Biochemist: The target is bacterial ribonuclease H: MKKIDVFTDGACKGNPGPGGWGVLLRMGPHEKEMSGRDPETTNNRMEMTAVIKALNALTEPCEVTLHTDSRYVIDGITKWVHGWKKKGWVNASKQPVRNADLWHDLIEAVARHRVQWEWVRGHSGHPENERVDQLASDAAQSAS

The starting nanobody, numbered sequentially along its chain, is: EVQLVESGGGLVQAGGSLRLSCVASGITSGKRGQAWYRQPPGNERDWVATINRRRIYYADSVKGRFTVSRDNAKNTLYLQMNSLEPEDTATYYCWDYYSYIWGQGTLVTVSS

Backbone model:
Amino acid sequence: MKKIDVFTDGACKGNPGPGGWGVLLRMGPHEKEMSGRDPETTNNRMEMTAVIKALNALTEPCEVTLHTDSRYVIDGITKWVHGWKKKGWVNASKQPVRNADLWHDLIEAVARHRVQWEWVRGHSGHPENERVDQLASDAAQSAS
Amino acid sequence: EVQLVESGGGLVQAGGSLRLSCVASGITSGKRGQAWYRQPPGNERDWVATINRRRIYYADSVKGRFTVSRDNAKNTLYLQMNSLEPEDTATYYCWDYYSYIWGQGTLVTVSS
């Protein structure tokens, strides 16, 4: 199984507002950048989208170390989705789980791989995190 | 203002079919996540299906019997329900993940 480092970030101008996502895929000496935009979104949706896009770009099962500064993504996929699935995607307030449309995509994407989650403190000087932050920010700017 | 209006409910015998519609105004449904939920009499709302830009996801209880589609030109979300069972009796609601609103619901009653 190939070992891949994945770095993701999302950006949004307003909440909701124009947004973008950025991805860096690294396998040994090889790197690939990806990005995209959304004219009306939220920061959390862009953070989720970055991860979904990164994992779906892998054409075979991989051992993935996924670096993100989003506690929302990590806590959701590792803790909250288990309960949501059991309760029919309704939260404690009897409303649909927020962003459940993307949580379905993320669950499916994660299931194809062996994913280790690595939280990265935002704005802490990590070069890869700075690269994906710039990709996401540039995409968000092009969406306005 | 965003509004969702469900229609197409009614009384049908077990084994029958119905097609529900959810017409949206004030939003563009083609790029947004939307869902069908249902509320059986005396019970809580439960997830039926979700459509987003990429895929359609179904609850296990409806897989193979229900099909979601949408017509972006009409801003309309559809639920084709086949092989209906009495357990499918519920008020059916559509949901929009961007604006966080419900429609008023449409009642489906499946008789044995």

Structural biologist: All structures and binding outcomes here are computed, with no affinity measurements behind them.

Biochemist: The first trial is Tyr57→Glu in the binder's CDR2. Upgrade or downgrade?

Structural biologist: A large predicted downgrade. Tyrosine rests against the target's helical His104 and Asp105, hydrogen-bonding to the latter. Glutamate keeps only His104, and its negative charge probably suits this acidic helix poorly.

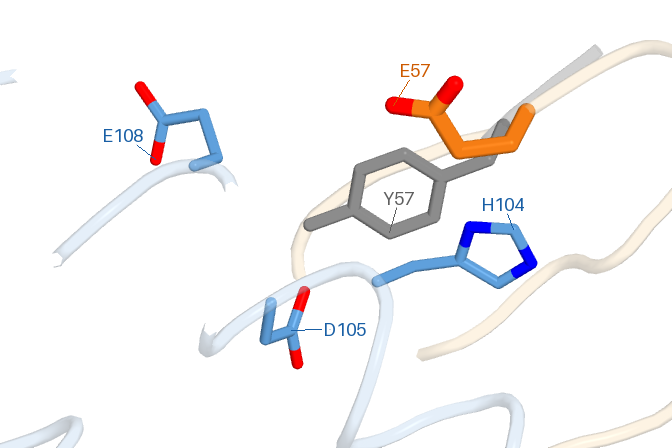
Tyr57→Glu beside target His104, Asp105 and Glu108, with the old side chain gray, the new orange and target residues blue. Dashes in these pictures mark polar contacts in a single prediction; the text counts only contacts that most of the models share.

Biochemist: Should Arg55→Gly, also in CDR2, go into affinity maturation?

Structural biologist: No; predicted binding falls sharply. Arginine forms a salt bridge with the target's Glu108, despite lying near the target's like-charged Arg112. Glycine cannot supply that bridge and may loosen the loop, though the variant has no reliable pose to inspect.

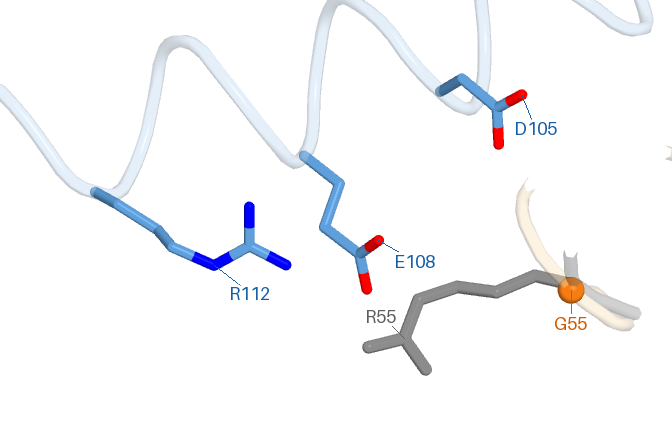
Arg55→Gly laid onto the incumbent's pose, with target Asp105, Glu108 and Arg112.

Biochemist: Which way does binding move with Tyr97→Gln in CDR3?

Structural biologist: Steeply downward, in the prediction. The ring lies against the target's Ala100 and Asp101, whereas glutamine touches Asn99 instead. Binder Arg53 gains a salt bridge to target Asp38, but that apparently cannot replace the broad aromatic surface.

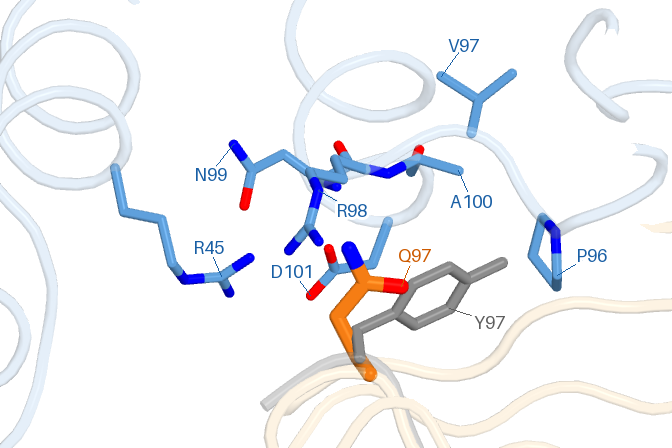
Tyr97→Gln with target Asn99, Ala100 and Asp101.

Biochemist: Do Thr50→Ser, Tyr57→Phe and Tyr97→Glu together improve or spoil binding?

Structural biologist: They are predicted to spoil it badly, leaving no dependable pose. Serine lacks the methyl of Thr50, which sits against target Asp101 and His104. Phenylalanine lacks the hydroxyl for bonding to target Asp105, and glutamate could repel Asp101. Any of these might contribute.

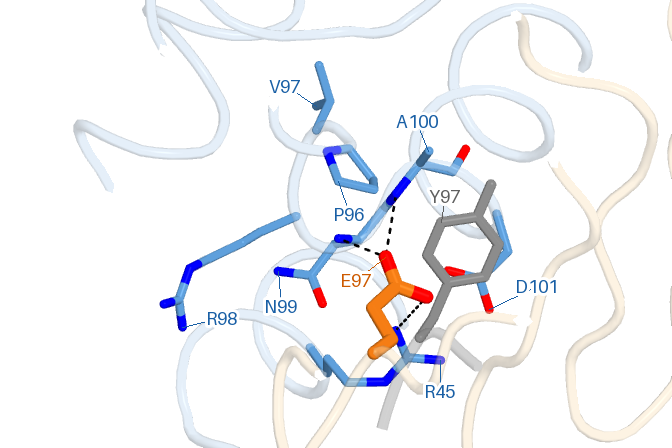
Tyr97→Glu with target Arg98, Ala100 and Asp101.

Biochemist: Is Gly33→Asn in CDR1, with Tyr98→Leu and Tyr100→Glu in CDR3, an upgrade or a downgrade?

Structural biologist: A predicted upgrade, and the new incumbent. Glycine only grazes the target's Asp101, while asparagine hydrogen-bonds to it. Leucine trades tyrosine's contact with target Arg45 for one with Glu40. Glutamate turns a hydrogen bond with the target's loop residue Arg98 into a salt bridge. Both polar pairings make chemical sense, but the credit belongs to the set.

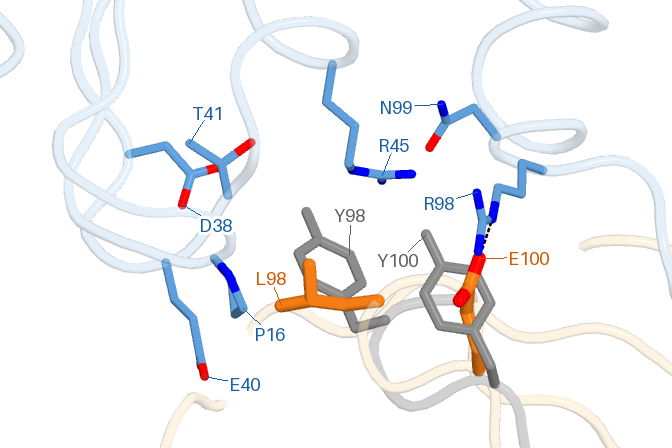
Tyr98→Leu and Tyr100→Glu with target Glu40, Arg45 and Arg98.

Biochemist: Does Asn52→Phe in CDR2 belong in the maturation round?

Structural biologist: No; it seems to undermine modelled binding. Asparagine hydrogen-bonds to the target's Asp105 and the backbone of Asp101. Phenylalanine touches both, plus Leu102, but makes neither bond. The pose shifts, breaking salt bridges from binder Arg32 to target Glu40 and binder Arg54 to target Glu108. The ring is probably too bulky.

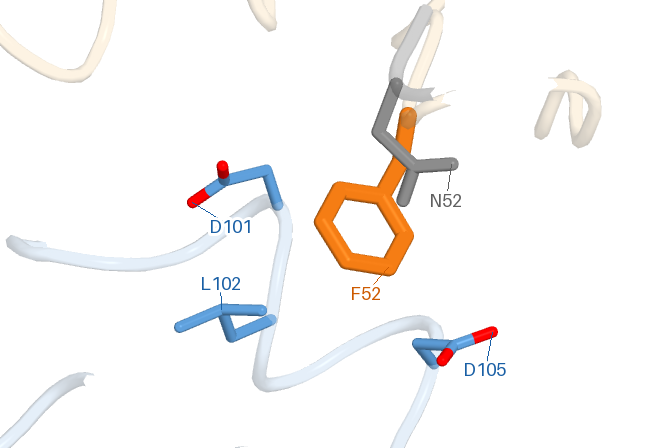
Asn52→Phe with target Asp101, Leu102 and Asp105.

Biochemist: On this incumbent, what direction does Tyr57→Glu take?

Structural biologist: Far downward in predicted binding. Tyrosine here hydrogen-bonds to both Asp105 and Glu108 of the target, and glutamate again retains just His104. Binder Arg55 picks up a salt bridge to Asp105, evidently too little compensation.

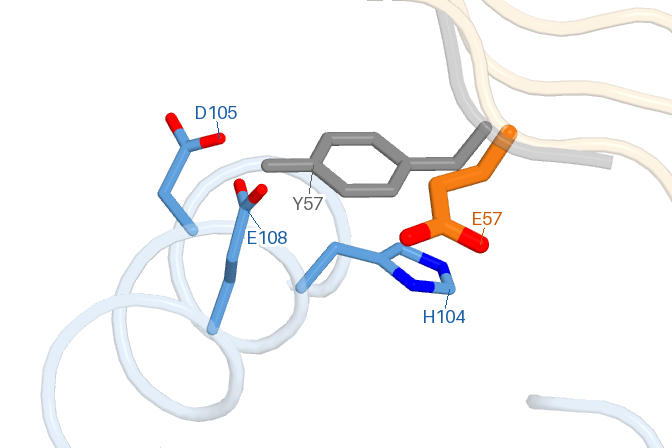
Tyr57→Glu in the updated binder, with target His104, Asp105 and Glu108.

Biochemist: Do Ser29→Arg, Arg53→Tyr and Glu100→Lys, one in each CDR, help or harm?

Structural biologist: They do severe predicted harm, and no trustworthy pose emerges. Ser29 and Arg53 only brush the target's Glu40 and Asp38, respectively, while Glu100 pairs with its Arg98. Lysine would turn that attraction into repulsion, a plausible cause that this trial cannot isolate.

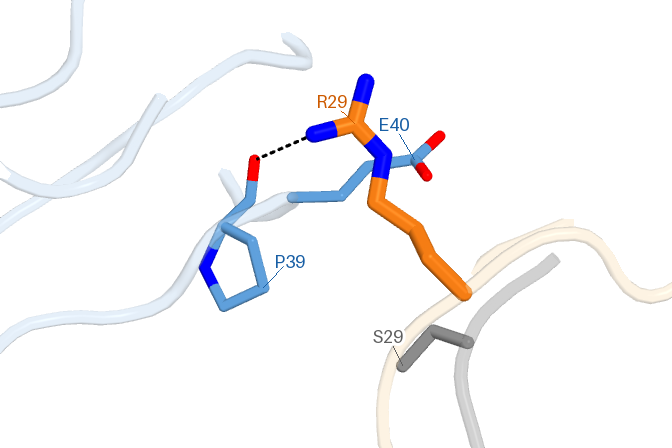
Ser29→Arg with target Pro39 and Glu40.

Biochemist: Is Asn52→Ser an upgrade or a downgrade?

Structural biologist: An upgrade by prediction, so it joins the incumbent. Serine keeps the hydrogen bond to target Asp105 and gives up the one to Asp101's backbone. Losing a bond doesn't explain a gain; perhaps the smaller side chain fits more easily against the helix.

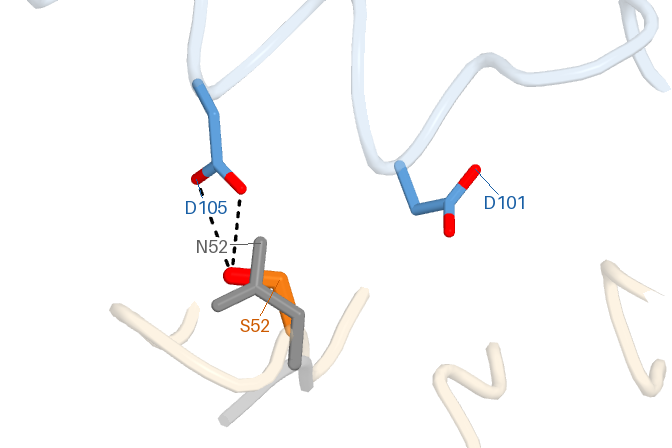
Asn52→Ser with target Asp101 and Asp105.

Biochemist: Should Tyr57→Ile go forward?

Structural biologist: No; expected binding drops heavily. Isoleucine touches target His104 but loses Asp105, and binder Ser52 loses its bond to that aspartate too. Since an uncharged replacement also fares poorly, repulsion alone is unlikely to explain this position. Tyrosine's reach, ring and hydroxyl seem to suit it.

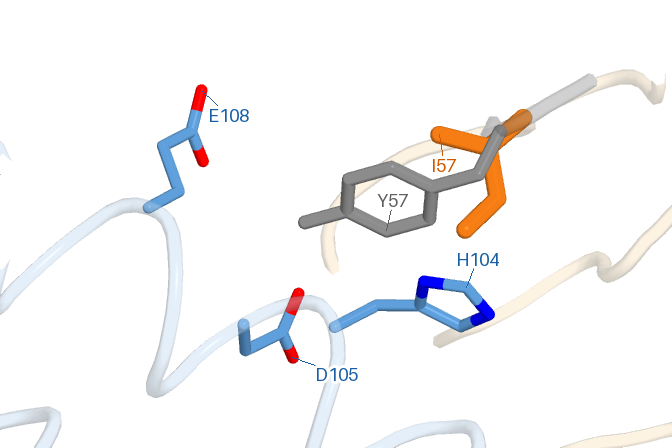
Tyr57→Ile with target His104, Asp105 and Glu108.

Biochemist: And the direction for Leu98→Ile in CDR3?

Structural biologist: No real predicted change, so leucine stays. It meets the target's Glu40 and Thr41, while isoleucine meets Pro16, Glu40 and Arg45, and binder Ser29 loses a hydrogen bond to Glu40. This patch seems to tolerate either branching pattern.

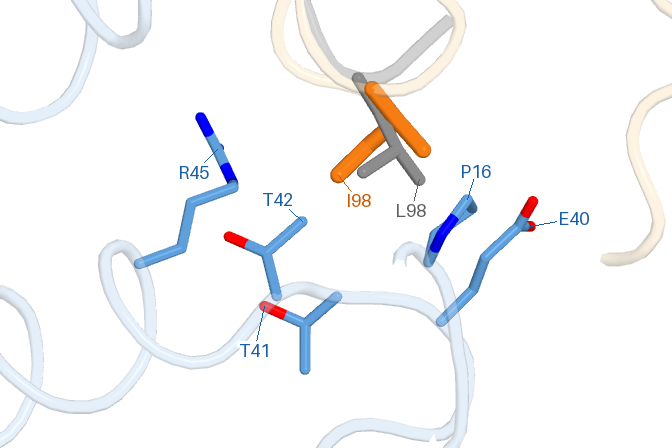
Leu98→Ile with target Pro16, Glu40, Thr41 and Arg45.

Biochemist: Does Arg54→Asn in CDR2 tend to improve or spoil binding?

Structural biologist: Neither, in the prediction, and the incumbent stands. Arginine touches the target's Asn56 and Asp105 and forms a salt bridge with Glu108. Asparagine hydrogen-bonds to Asp105 instead, while binder Tyr57 gains contact with Glu108. This salt bridge appears replaceable.

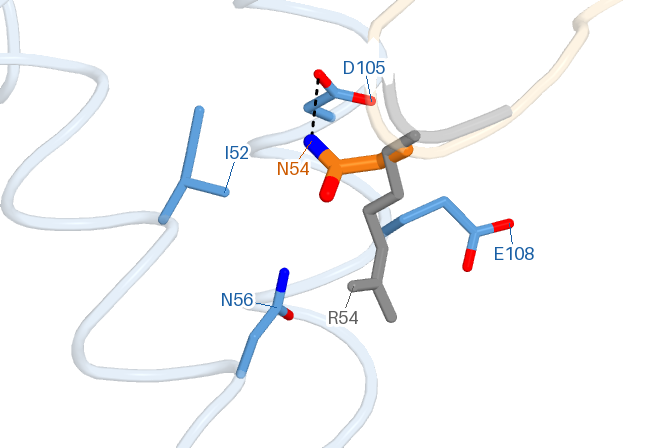
Arg54→Asn with target Asn56, Asp105 and Glu108.

Biochemist: What about Arg54→Ile: upgrade or downgrade?

Structural biologist: A modelled upgrade, and it is carried forward. Isoleucine keeps only the contact with target Asp105, so the contacts don't account for the gain. Possibly a compact, branched, nonpolar side chain settles against the helix at less cost than arginine or asparagine.

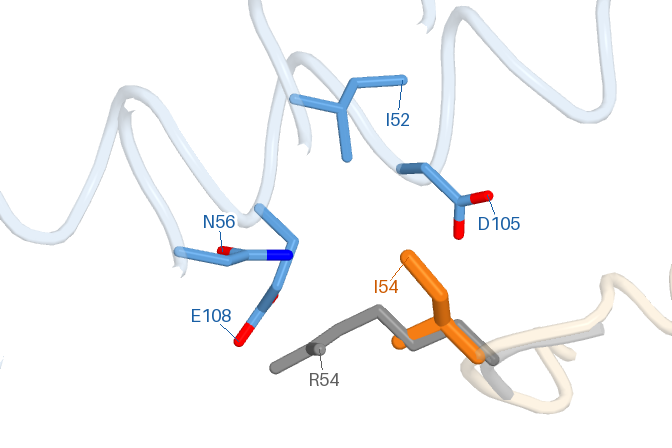
Arg54→Ile with target Asn56, Asp105 and Glu108.

Biochemist: Is Ser99→Arg in CDR3 worth including in maturation?

Structural biologist: Optional; predicted binding seems unaffected, and serine stays. It has no lasting target contact, whereas arginine forms a salt bridge with the target's Glu40. The cost of shedding water and fixing a flexible side chain may cancel that attraction.

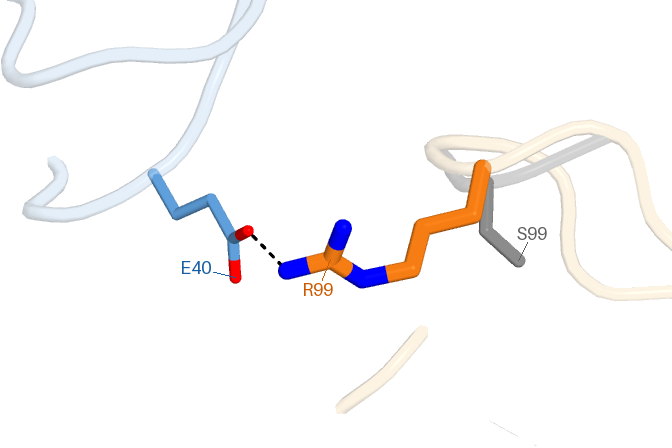
Ser99→Arg with target Glu40.

Biochemist: Which way do Thr50→Pro, Arg55→Pro and Glu100→Gln move things?

Structural biologist: Strongly downward for predicted binding. Pro50 loses target Asp101 and scarcely reaches His104, Pro55 abandons Glu108, and Gln100 reduces the salt bridge with Arg98 to a hydrogen bond. The binder's framework Tyr37 also loses target Trp89 and Val90. The prolines may distort CDR2, but the three effects cannot be separated.

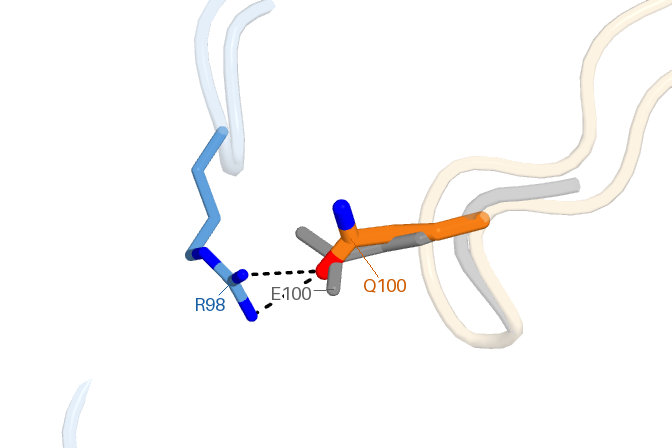
Glu100→Gln with target Arg98.

Biochemist: Does Ser52→Lys improve or spoil binding?

Structural biologist: It is predicted to spoil it greatly. Serine's hydrogen bond to target Asp105 disappears, and the binder takes a different pose, with lysine reaching the target's Asp9, Glu47 and Gly10 backbone. As with phenylalanine, the original site probably lacks room, even for a complementary charge.

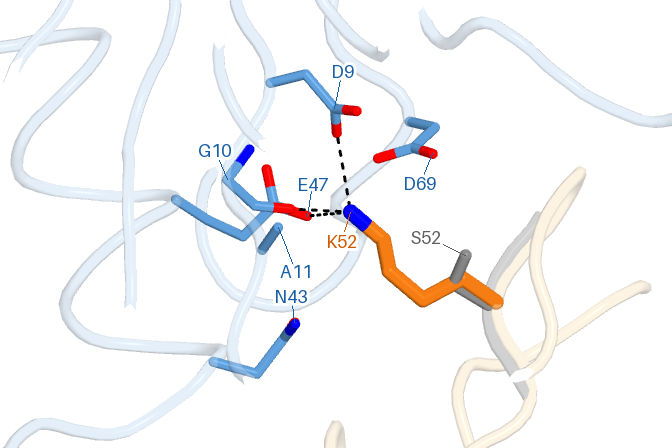
Ser52→Lys with the old binder laid onto the new pose, near target Asp9, Gly10 and Glu47.

Biochemist: Which design is best overall?

Structural biologist: The one carrying Gly33→Asn, Asn52→Ser, Arg54→Ile, Tyr98→Leu and Tyr100→Glu. Its predicted binding is far better than the start's, with a confidently modelled interface: EVQLVESGGGLVQAGGSLRLSCVASGITSGKRNQAWYRQPPGNERDWVATISRIRIYYADSVKGRFTVSRDNAKNTLYLQMNSLEPEDTATYYCWDYLSEIWGQGTLVTVSS

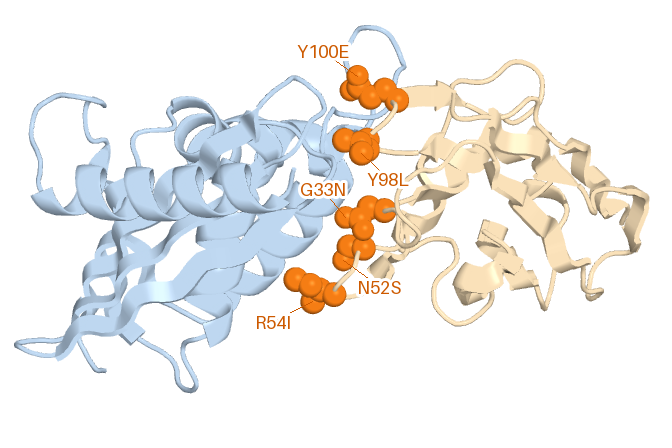
The whole final complex, target pale blue and binder pale orange, with side chains that differ from the start as orange spheres.

Biochemist: What does this target want from a binder?

Structural biologist: Along the target helix bearing Asp101, His104, Asp105 and Glu108, the predictions favor tyrosines at binder positions 57 and 97, arginine at 55, a small hydrogen-bonding serine at 52 and nonpolar isoleucine at 54. Asn33, Leu98 and Glu100 are favored as a group, meeting target Asp101, Glu40 and Arg98 respectively, with isoleucine also tolerated at 98. The binder's framework Tyr37, Glu44, Trp47 and Trp102 hold the target loop from Trp89 to Pro96, though no swap tests them.

The predictions disfavor bulk at 52, glutamate or isoleucine at 57, glutamine at 97 and glycine at 55. Prolines in CDR2 and lysine at 100 are suspect only from combined swaps. An extra salt bridge alone is no assurance of better predicted binding.